# Editing a minibinder against a Cupriavidus VapC toxin

The surface this binder covers is a mostly helical face where nonpolar side chains lie among lysines and arginines. It belongs to a VapC family toxin from a Cupriavidus type II toxin-antitoxin system, and the binder is an 80-residue miniprotein. All structures and binding effects here are computed, not measured.

Target sequence: MIGLDTCVLVRHFTQDDTPQARHASRVIASFSSGCRGFVPLAALVELVWVLKKRYAFTRKRITRVLVAFLESHWIVLESYATVCRAMVRYGKTGIDFGDCVILESCQSMRCRFIYTFDRRASRVPGFRRVPD

Starting binder: MKEGFEFLRKLAESVKDPKLKERFERLAELLEKRPDLAAKVIEFLKEARELYDQDDDDDDDDNLAEIAMGIISALIKRAQ

Modelled complex:
């Protein structure tokens, strides 16, 4: 099993550097039942952030990236159940994907609520604004 | 079980992209013909319905449908 760093994933989905993009896509295409790729949760969250902030990907385009991981036969996602729940919330609520992952991770541990400074996140059930 | 299929029907009716709508309807038809596959995704359908019912805003239903289809398809493949 071979791990994938955020940078490799960024090159693959953006194709913004021709030699590295080709190499990244070749690596991803090389996985099989005998040698699978692994995506850490941290790399997935960072990937979405980079695509949004650095490459101005829309929510629709980010959704297609996330679904591509689900459709990949030979890529394993860390914390698959948490990721799936986060994706559903991301698709329905418009909340940033990183916050969706935080929410679903905390709910899997049965947290009573999640403190935040973020005004948008504090409106979401489960989040609570840090008191003054 | 039928509450989960009700979610699929409601979501399919709200989807705006006709290509996505057709793909989603084919998935729903497959699940009706294959109750063994439907049983494997029922827990996800129940959870997704609960999240869908908490928010009455239909603006992003196409994104939700695409995500739900991806997850259901992945669960079906892992069951085989």
């Amino acid at each position: 099993m071979i791990g994938l760093d955020t940078c490799v994933l960024v090159r693959h989905f953006t194709q913004d550097d021709t030699p590295q993009a080709r190499h990244a896509s070749r690596v991803i295409a090389s996985f099989s039942s005998g040698c699978r790729g692994f995506v850490p949760l941290a790399a997935l969250v960072e990937l979405v952030w980079v695509l949004k902030k650095r490459y101005a990907f829309t929510r629709k385009r980010i959704t297609r990236v996330l679904v591509a991981f689900l459709e990949s036969h030979w890529i394993v996602l860390e914390s698959y159940a948490t990721v799936c729940r986060a994706m559903v919330r991301y698709g329905k609520t418009g909340i940033d994907f990183g916050d969706c992952v935080i929410l679903e991770s905390c709910q899997s541990m049965r947290c009573r609520f999640i403190y935040t400074f973020d005004r948008r996140a504090s409106r979401v059930p489960g989040f609570r604004r840090v008191p003054d | 079980m039928k509450e989960g299929f009700e979610f699929l029907r409601k979501l399919a009716e709200s989807v705006k992209d006709p290509k996505l709508k057709e793909r989603f309807e084919r998935l729903a038809e497959l699940l009706e013909k294959r109750p063994d596959l439907a049983a494997k995704v029922i827990e996800f359908l129940k959870e997704a319905r609960e999240l869908y019912d908490q928010d009455d805003d239909d603006d992003d239903d196409d994104n939700l449908a695409e995500i739900a289809m991806g997850i259901i398809s992945a669960l079906i493949k892992r069951a085989q």

The binder meets the target mainly through its third and fourth helices and the loop between them. Each trial edits the incumbent, meaning the best design so far, and is compared with it.

## Trial 1: Asp60Asn/Ile67Tyr

Asp60Asn/Ile67Tyr is predicted to weaken binding. Both positions are in the binder's fourth helix, where Asp60 forms a salt bridge with target Arg59 and Ile67 nestles against target Thr63, Met87 and Val88. Asparagine removes the charge, and tyrosine may be too large for the isoleucine's place. The variant cannot be placed reliably on the target, so its new contacts are unknown.

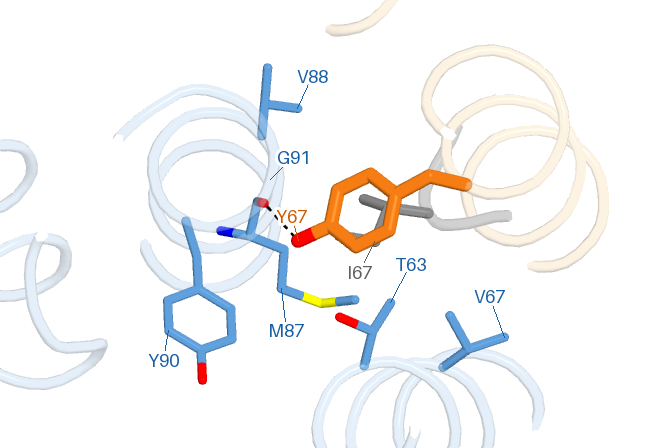
Ile67Tyr near target Thr63, Met87 and Val88, with the old side chain gray, the new one orange and target residues blue. Here and below, any dashes link polar atoms that lie close in one sampled model; the text counts only contacts that most of the models share.

## Trial 2: Leu51Tyr/Asp57Tyr/Arg78Ile

Predicted affinity following Leu51Tyr/Asp57Tyr/Arg78Ile turns out lower. In the incumbent, Leu51 of the third helix rests on target Val88 and Arg89, loop residue Asp57 grazes target Lys92, and Arg78 of the fourth helix lies against target Tyr80. Again no dependable complex emerges, and the loss cannot be pinned on one edit.

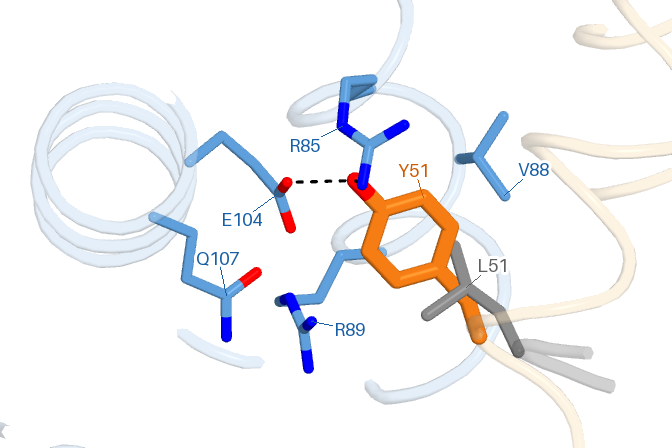
Leu51Tyr beside target Arg85, Val88 and Arg89.

## Trial 3: Leu51Trp/Ile71Trp

On a quick computed pass, Leu51Trp/Ile71Trp seems to hurt binding. Ile71, in the fourth helix, normally fits against target Leu70 and Cys84. Both edits replace a branched aliphatic contact with the largest side chain available. Crowding is a reasonable guess, but the modelled arrangement is too uncertain to confirm it.

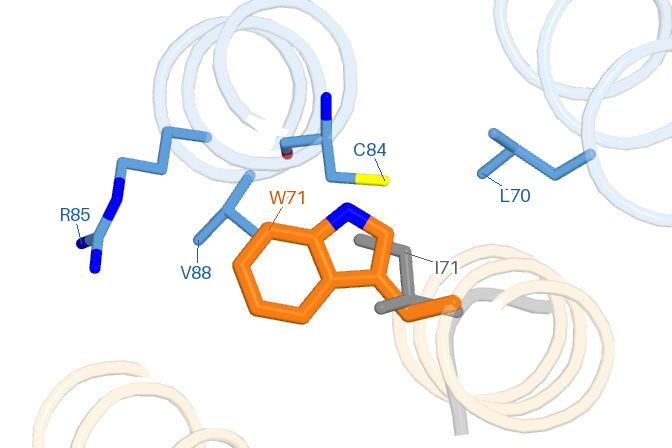
Ile71Trp among target Leu70, Cys84, Arg85 and Val88.

## Trial 4: Asp55Asn/Asp58Tyr/Ile67Trp

The Asp55Asn/Asp58Tyr/Ile67Trp variant is predicted to bind worse than the incumbent. Loop residue Asp55 originally leans on target Lys92, while Asp58 has no lasting partner. The new contacts are unresolved. As in trial 1, an aromatic at binder position 67 accompanies a loss, which suggests limited room there, although neither trial isolates it.

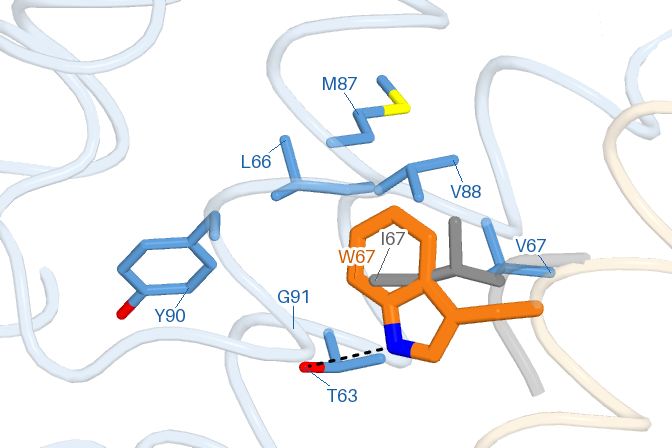
Ile67Trp near target Thr63, Val67, Met87 and Val88.

## Trial 5: Asp60Ile/Asn63Gln

In the model, Asp60Ile/Asn63Gln leaves the binder about on par with the incumbent. Ile60 gives up the salt bridge to target Arg59. Gln63, also in the fourth helix, only brushes target Arg59, Lys60 and Thr63, much as the asparagine does. Binder Leu51 gains a backbone hydrogen bond with target Lys92. The Arg59 bridge looks dispensable here, but with no gain the starting design stays.

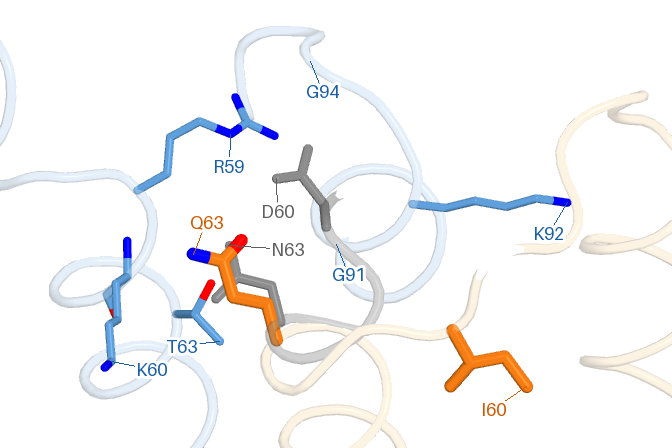
Asn63Gln and Asp60Ile near target Arg59, Lys60, Thr63 and Gly91.

## Trial 6: Arg34Asn/Leu51Glu

Arg34Asn/Leu51Glu has essentially no predicted effect on binding. Binder position 34 is in a loop and engages the target with neither residue. Glu51 loses the leucine's contacts with target Val88 and Arg89 and just reaches target Lys92.

The interface also shifts: binder Phe44 moves from target Val88 to Cys84, binder Leu45 takes up Val88, and binder Glu47 loses its salt bridge with target Arg85. Gains and losses may cancel, and the edits are not kept.

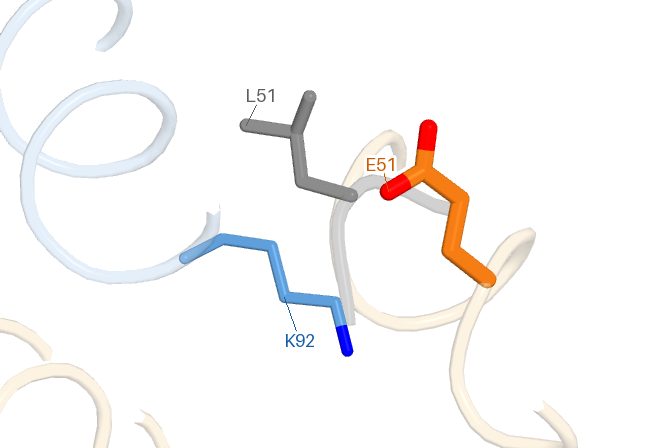
Leu51Glu near target Lys92, with the old binder laid onto the new pose.

## Trial 7: Asp53Glu/Asp55Asn

Computed affinity following Asp53Glu/Asp55Asn is about unchanged. Binder position 53, in the third helix, stays out of contact. Asn55 still lies against target Lys92 and adds a hydrogen bond to its backbone, while binder Asn63 settles against target Gly91. A neutral amide appears acceptable in this loop, but it does not displace the incumbent.

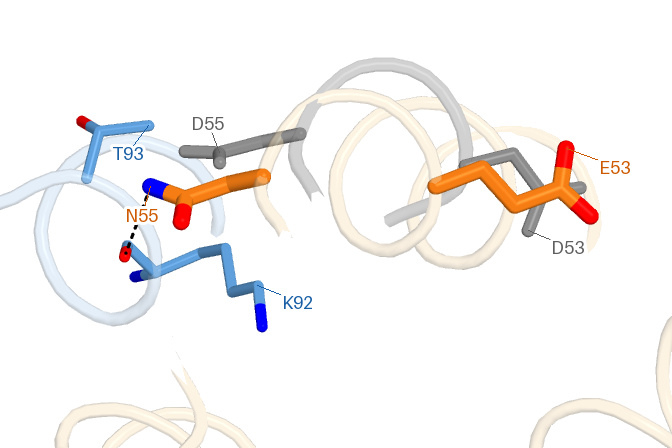
Asp55Asn and Asp53Glu, shown with target Lys92 and Thr93.

## Trial 8: Ser73Thr/Lys77Arg

Ser73Thr/Lys77Arg seems to help binding in the prediction. Both sit toward the end of the fourth helix, and neither serine nor threonine at 73 makes a steady contact. Arg77 keeps the lysine's contact with target His73 and adds hydrogen bonds to the backbone of target Leu70 and Ser72.

A guanidinium group suits the carbonyls exposed where a helix runs into a loop, so arginine is the likelier contributor, though it is not tested alone. Both edits are carried forward.

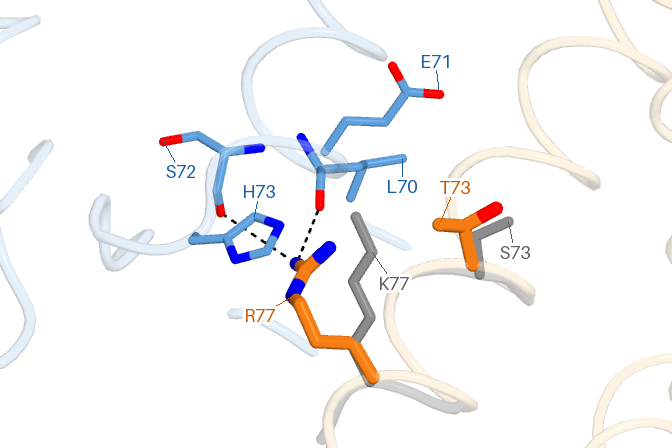
Lys77Arg and Ser73Thr beside target Leu70, Glu71, Ser72 and His73.

## Trial 9: Leu51Lys/Arg77Phe

The Leu51Lys/Arg77Phe variant is judged far worse in predicted binding. Phenylalanine cannot donate the hydrogen bonds that Arg77 makes to the target backbone. Lysine replaces a leucine touching target Val88 and puts positive charge near target Arg89 and Lys92. Either could be costly, but there is no trustworthy pose to inspect.

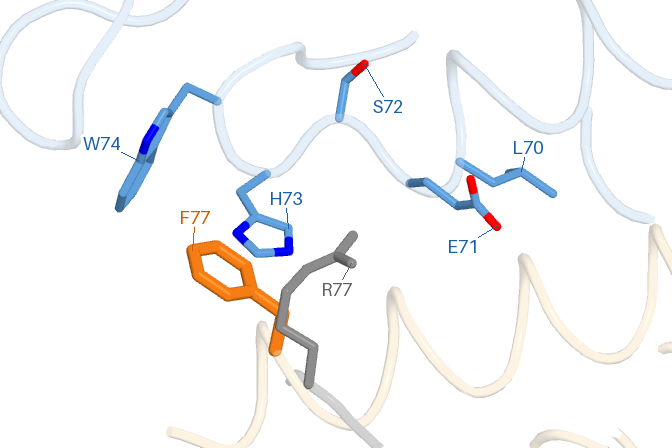
Arg77Phe next to target Leu70, Ser72, His73 and Trp74.

## Trial 10: Asp60Ile/Glu66Leu

Asp60Ile/Glu66Leu presumably leaves the binder level with the incumbent in predicted binding. Ile60 again drops the bridge to target Arg59. In the fourth helix, Glu66 touches target Thr63, whereas Leu66 lies against target Arg64 and Val67. Binder Glu47 loses its bridge to target Arg85. The new nonpolar contact may only offset these losses, and the incumbent stays.

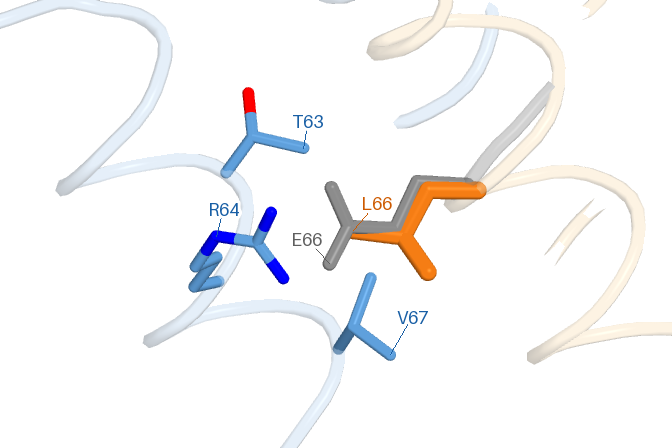
Glu66Leu near target Thr63, Arg64 and Val67.

## Trial 11: Phe44Leu/Glu66Leu/Leu75Glu

Phe44Leu/Glu66Leu/Leu75Glu greatly improves predicted binding. In the third helix, Phe44 rests on target Val88, but the smaller Leu44 meets target Tyr80 and Ala81, and binder Ala48 takes over Val88. Leu66 trades target Thr63 for Arg64. In the fourth helix, Leu75 has no steady partner, while Glu75 lies against target Tyr80 and hydrogen bonds to it, a natural pairing of carboxylate and phenol.

Binder Glu47 switches its salt bridge from target Arg85 to Arg89, though this brings it near the like-charged target Glu104. Binder Leu51 leaves Val88, and binder Arg77 loses its bond to target Leu70. The binder appears to reseat itself. Since Glu66Leu brings no net gain in trial 10, the other edits are the likelier drivers, but none is isolated. All three join the incumbent.

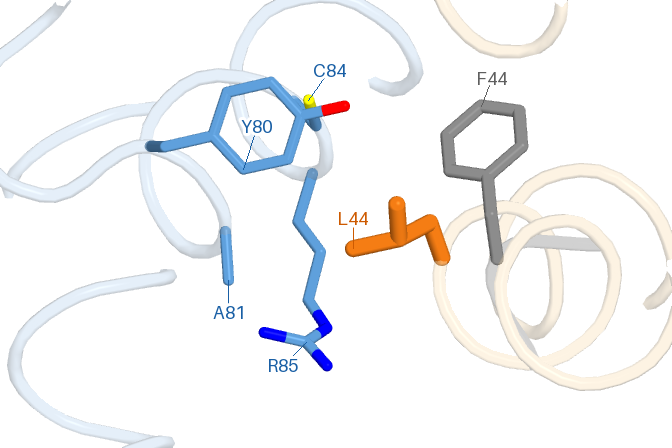
Phe44Leu near target Tyr80, Ala81, Cys84 and Arg85, with the old binder laid onto the new pose.

## Trial 12: Ala48Leu/Arg78Tyr

Modelled affinity following Ala48Leu/Arg78Tyr turns out lower. Leu48, in the third helix, touches target Val88 just as alanine does. Tyr78 keeps target Tyr80, adds target Val76 and hydrogen bonds to the backbone of target Leu77.

Binder Leu44, however, slides from target Tyr80 and Ala81 to Arg85 and Val88. Binder Asp60 loses its bridge to target Arg59, while Asp55 gains one to target Lys92. The extra bulk may disturb the previous seating enough to outweigh the new contacts.

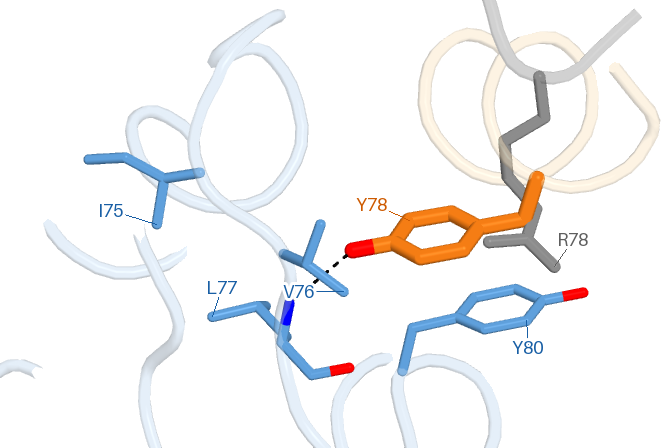
Arg78Tyr beside target Ile75, Val76, Leu77 and Tyr80.

## Trial 13: Glu47Lys/Asp61Trp/Glu75Val

By prediction, Glu47Lys/Asp61Trp/Glu75Val seems to hurt binding badly. Lys47 escapes target Glu104 and hydrogen bonds to target Gln107, but turns the salt bridge with target Arg89 into a like-charge encounter. Trp61, early in the fourth helix, touches target Lys92 without the aspartate's salt bridge. Val75 loses target Tyr80 altogether. Each edit removes an acid with a well-matched partner, so the damage may be shared.

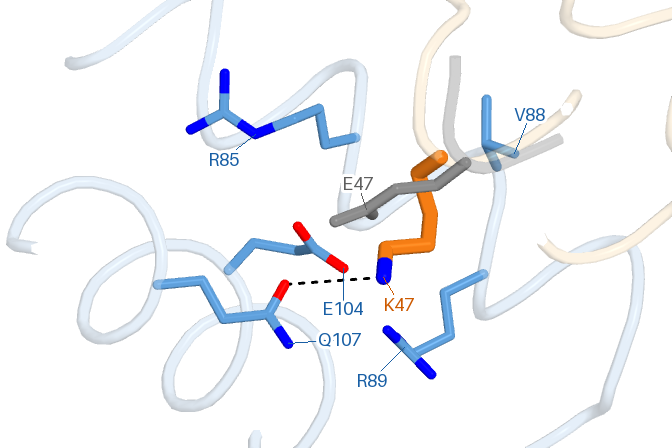
Glu47Lys among target Val88, Arg89, Glu104 and Gln107.

## Trial 14: Leu20Asp/Ala74Ser

The Leu20Asp/Ala74Ser variant is predicted to bind better than the incumbent. Binder position 20, in the second helix, makes no regular contact before or after. In the fourth helix, Ser74 keeps the alanine's contact with target Tyr80, hydrogen bonds to it and also reaches target Leu70. Serine adds a hydroxyl with little bulk, a plausible source of the gain, although an indirect effect of Asp20 remains possible.

Elsewhere, binder Asp62 gains a salt bridge with target Lys60, Leu51 meets target Arg89, and Asp55 swaps its packing against target Lys92 for a backbone hydrogen bond. Both edits are kept.

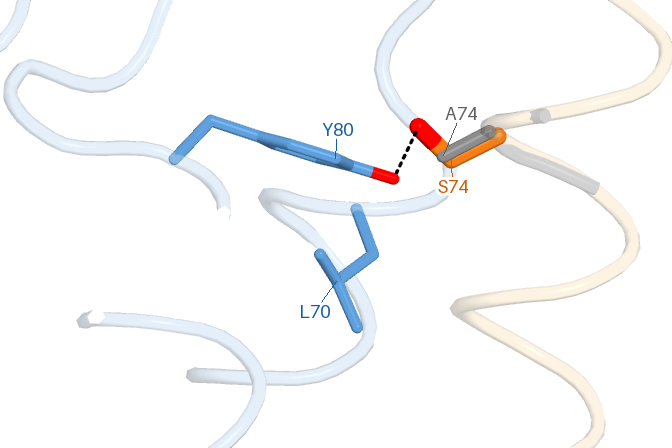
Ala74Ser next to target Leu70 and Tyr80.

## Trial 15: Lys21Arg/Asn63Gln

Lys21Arg/Asn63Gln makes the binder inferior to the incumbent in computed binding. Binder position 21, in the second helix, stays off the target. Asn63 now hydrogen bonds to target Lys60 and the backbone of target Gly91. The longer Gln63 bonds to target Thr63 instead and leaves Gly91. The bridge from binder Asp62 to target Lys60 disappears too, as does binder Leu51's contact with target Arg89.

Unlike in trial 5, the asparagine has specific bonds to lose, which could explain the different outcome.

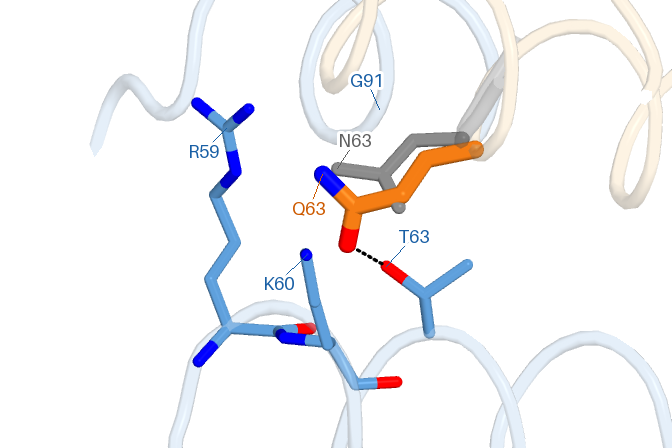
Asn63Gln among target Arg59, Lys60, Thr63 and Gly91.

## Trial 16: Tyr52Gln/Asn63Gln

Tyr52Gln/Asn63Gln weakens predicted binding. Gln52, in the third helix, lies against target Lys92, which the tyrosine only skims. Gln63 again exchanges the bonds to target Lys60 and Gly91 for one to target Thr63. Binder Leu51 and Asp55 also let go of Lys92. The repeated pattern casts suspicion on Gln63, and moving binder Glu47 away from target Glu104 does not rescue the variant.

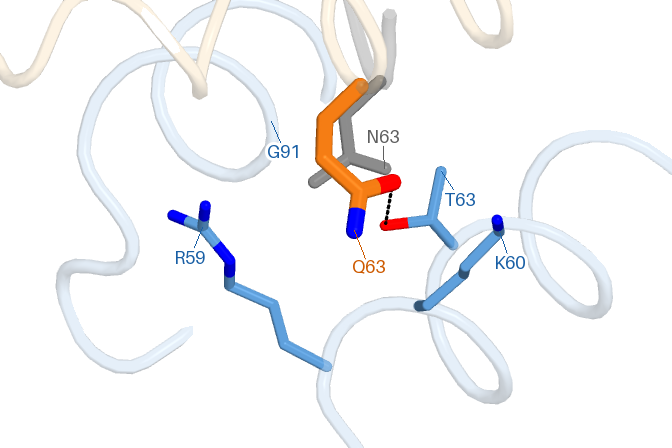
Asn63Gln, shown with target Lys60, Thr63 and Gly91.

## Trial 17: Arg23Lys/Asp58Leu/Asn63Gln

Expected affinity following Arg23Lys/Asp58Leu/Asn63Gln is much lower. Lys23, in the second helix, preserves the arginine's salt bridge with target Glu71. Leu58 makes only glancing contact with target Lys92, where the aspartate has no steady partner. Gln63 bonds to target Thr63 and the Arg59 backbone in place of Lys60 and Gly91.

Binder Asp60 and Asp61 both lose their hold on target Lys92, including Asp61's salt bridge. That may be why this drop exceeds those of the other Gln63 variants.

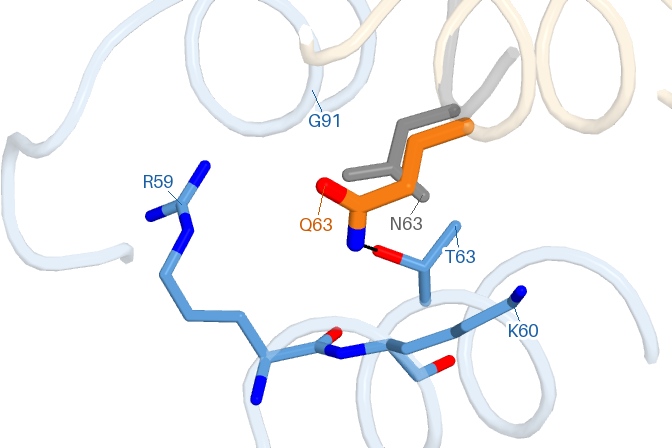
Asn63Gln near target Arg59, Lys60, Thr63 and Gly91.

## Trial 18: Asp55Glu/Asp60Ile/Asp61Gln

Asp55Glu/Asp60Ile/Asp61Gln seems to hurt predicted binding severely. Glu55 loses the backbone hydrogen bond with target Lys92 and scarcely reaches it. Ile60 leaves target Arg59 and Lys92 for Thr93, and Gln61 loses the Lys92 salt bridge without finding another partner. Binder Leu64 also slips off Lys92, and Asn63 loses its bond to target Gly91.

Asp60Ile is tolerated in earlier incumbents, so the broad loss of contact around Lys92 is a likelier cause than the missing Arg59 bridge.

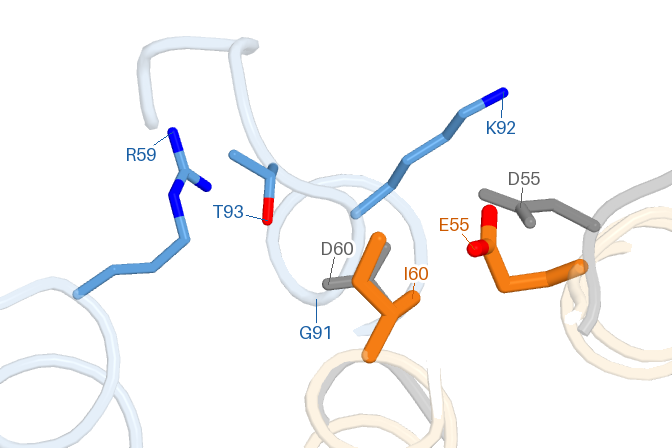
Asp60Ile and Asp55Glu near target Arg59, Gly91, Lys92 and Thr93.

## The best design and what the target wants

The best design is the incumbent from trial 14, carrying Leu20Asp/Phe44Leu/Glu66Leu/Ser73Thr/Ala74Ser/Leu75Glu/Lys77Arg. It is predicted to bind far better than the start, with a confidently modelled interface.

Final sequence: MKEGFEFLRKLAESVKDPKDKERFERLAELLEKRPDLAAKVIELLKEARELYDQDDDDDDDDNLALIAMGIITSEIRRAQ

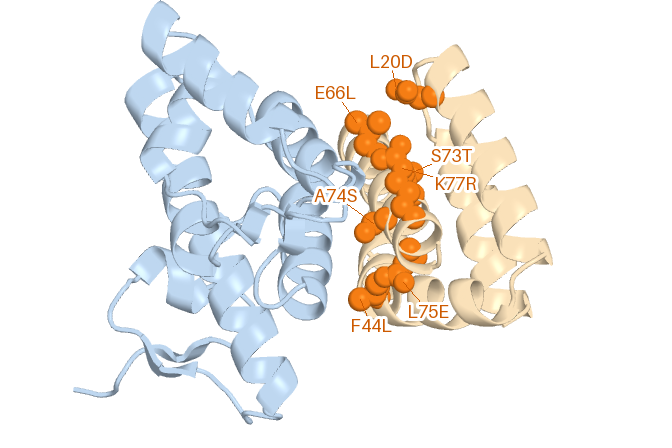
The whole final complex, with the target pale blue, the binder pale orange and side chains that differ from the start as orange spheres.

The predictions favor an aliphatic center: binder Leu64, Ile67 and Ile71 over target Val88, Met87 and Cys84, with Leu44 on target Ala81. Target Tyr80 suits hydrogen-bonding partners, here a small serine at binder position 74 and a glutamate at 75, with Arg78 alongside. At binder position 77, arginine is favored for reaching the target backbone around Glu71, whose side chain pairs with binder Arg23.

The target's basic residues call for acids, with binder Glu47 facing Arg89, Asp61 facing Lys92 and Asp62 facing Lys60. Binder Asp60's bridge to target Arg59 looks more negotiable. At binder position 63, the predictions prefer the short asparagine once it can link target Lys60 and Gly91.

They disfavor variants with large aromatics at binder positions 51, 67 or 71, lysine at 47 or 51, or no acid at 61. Because these edits always come in combinations, treat each preference as an inference.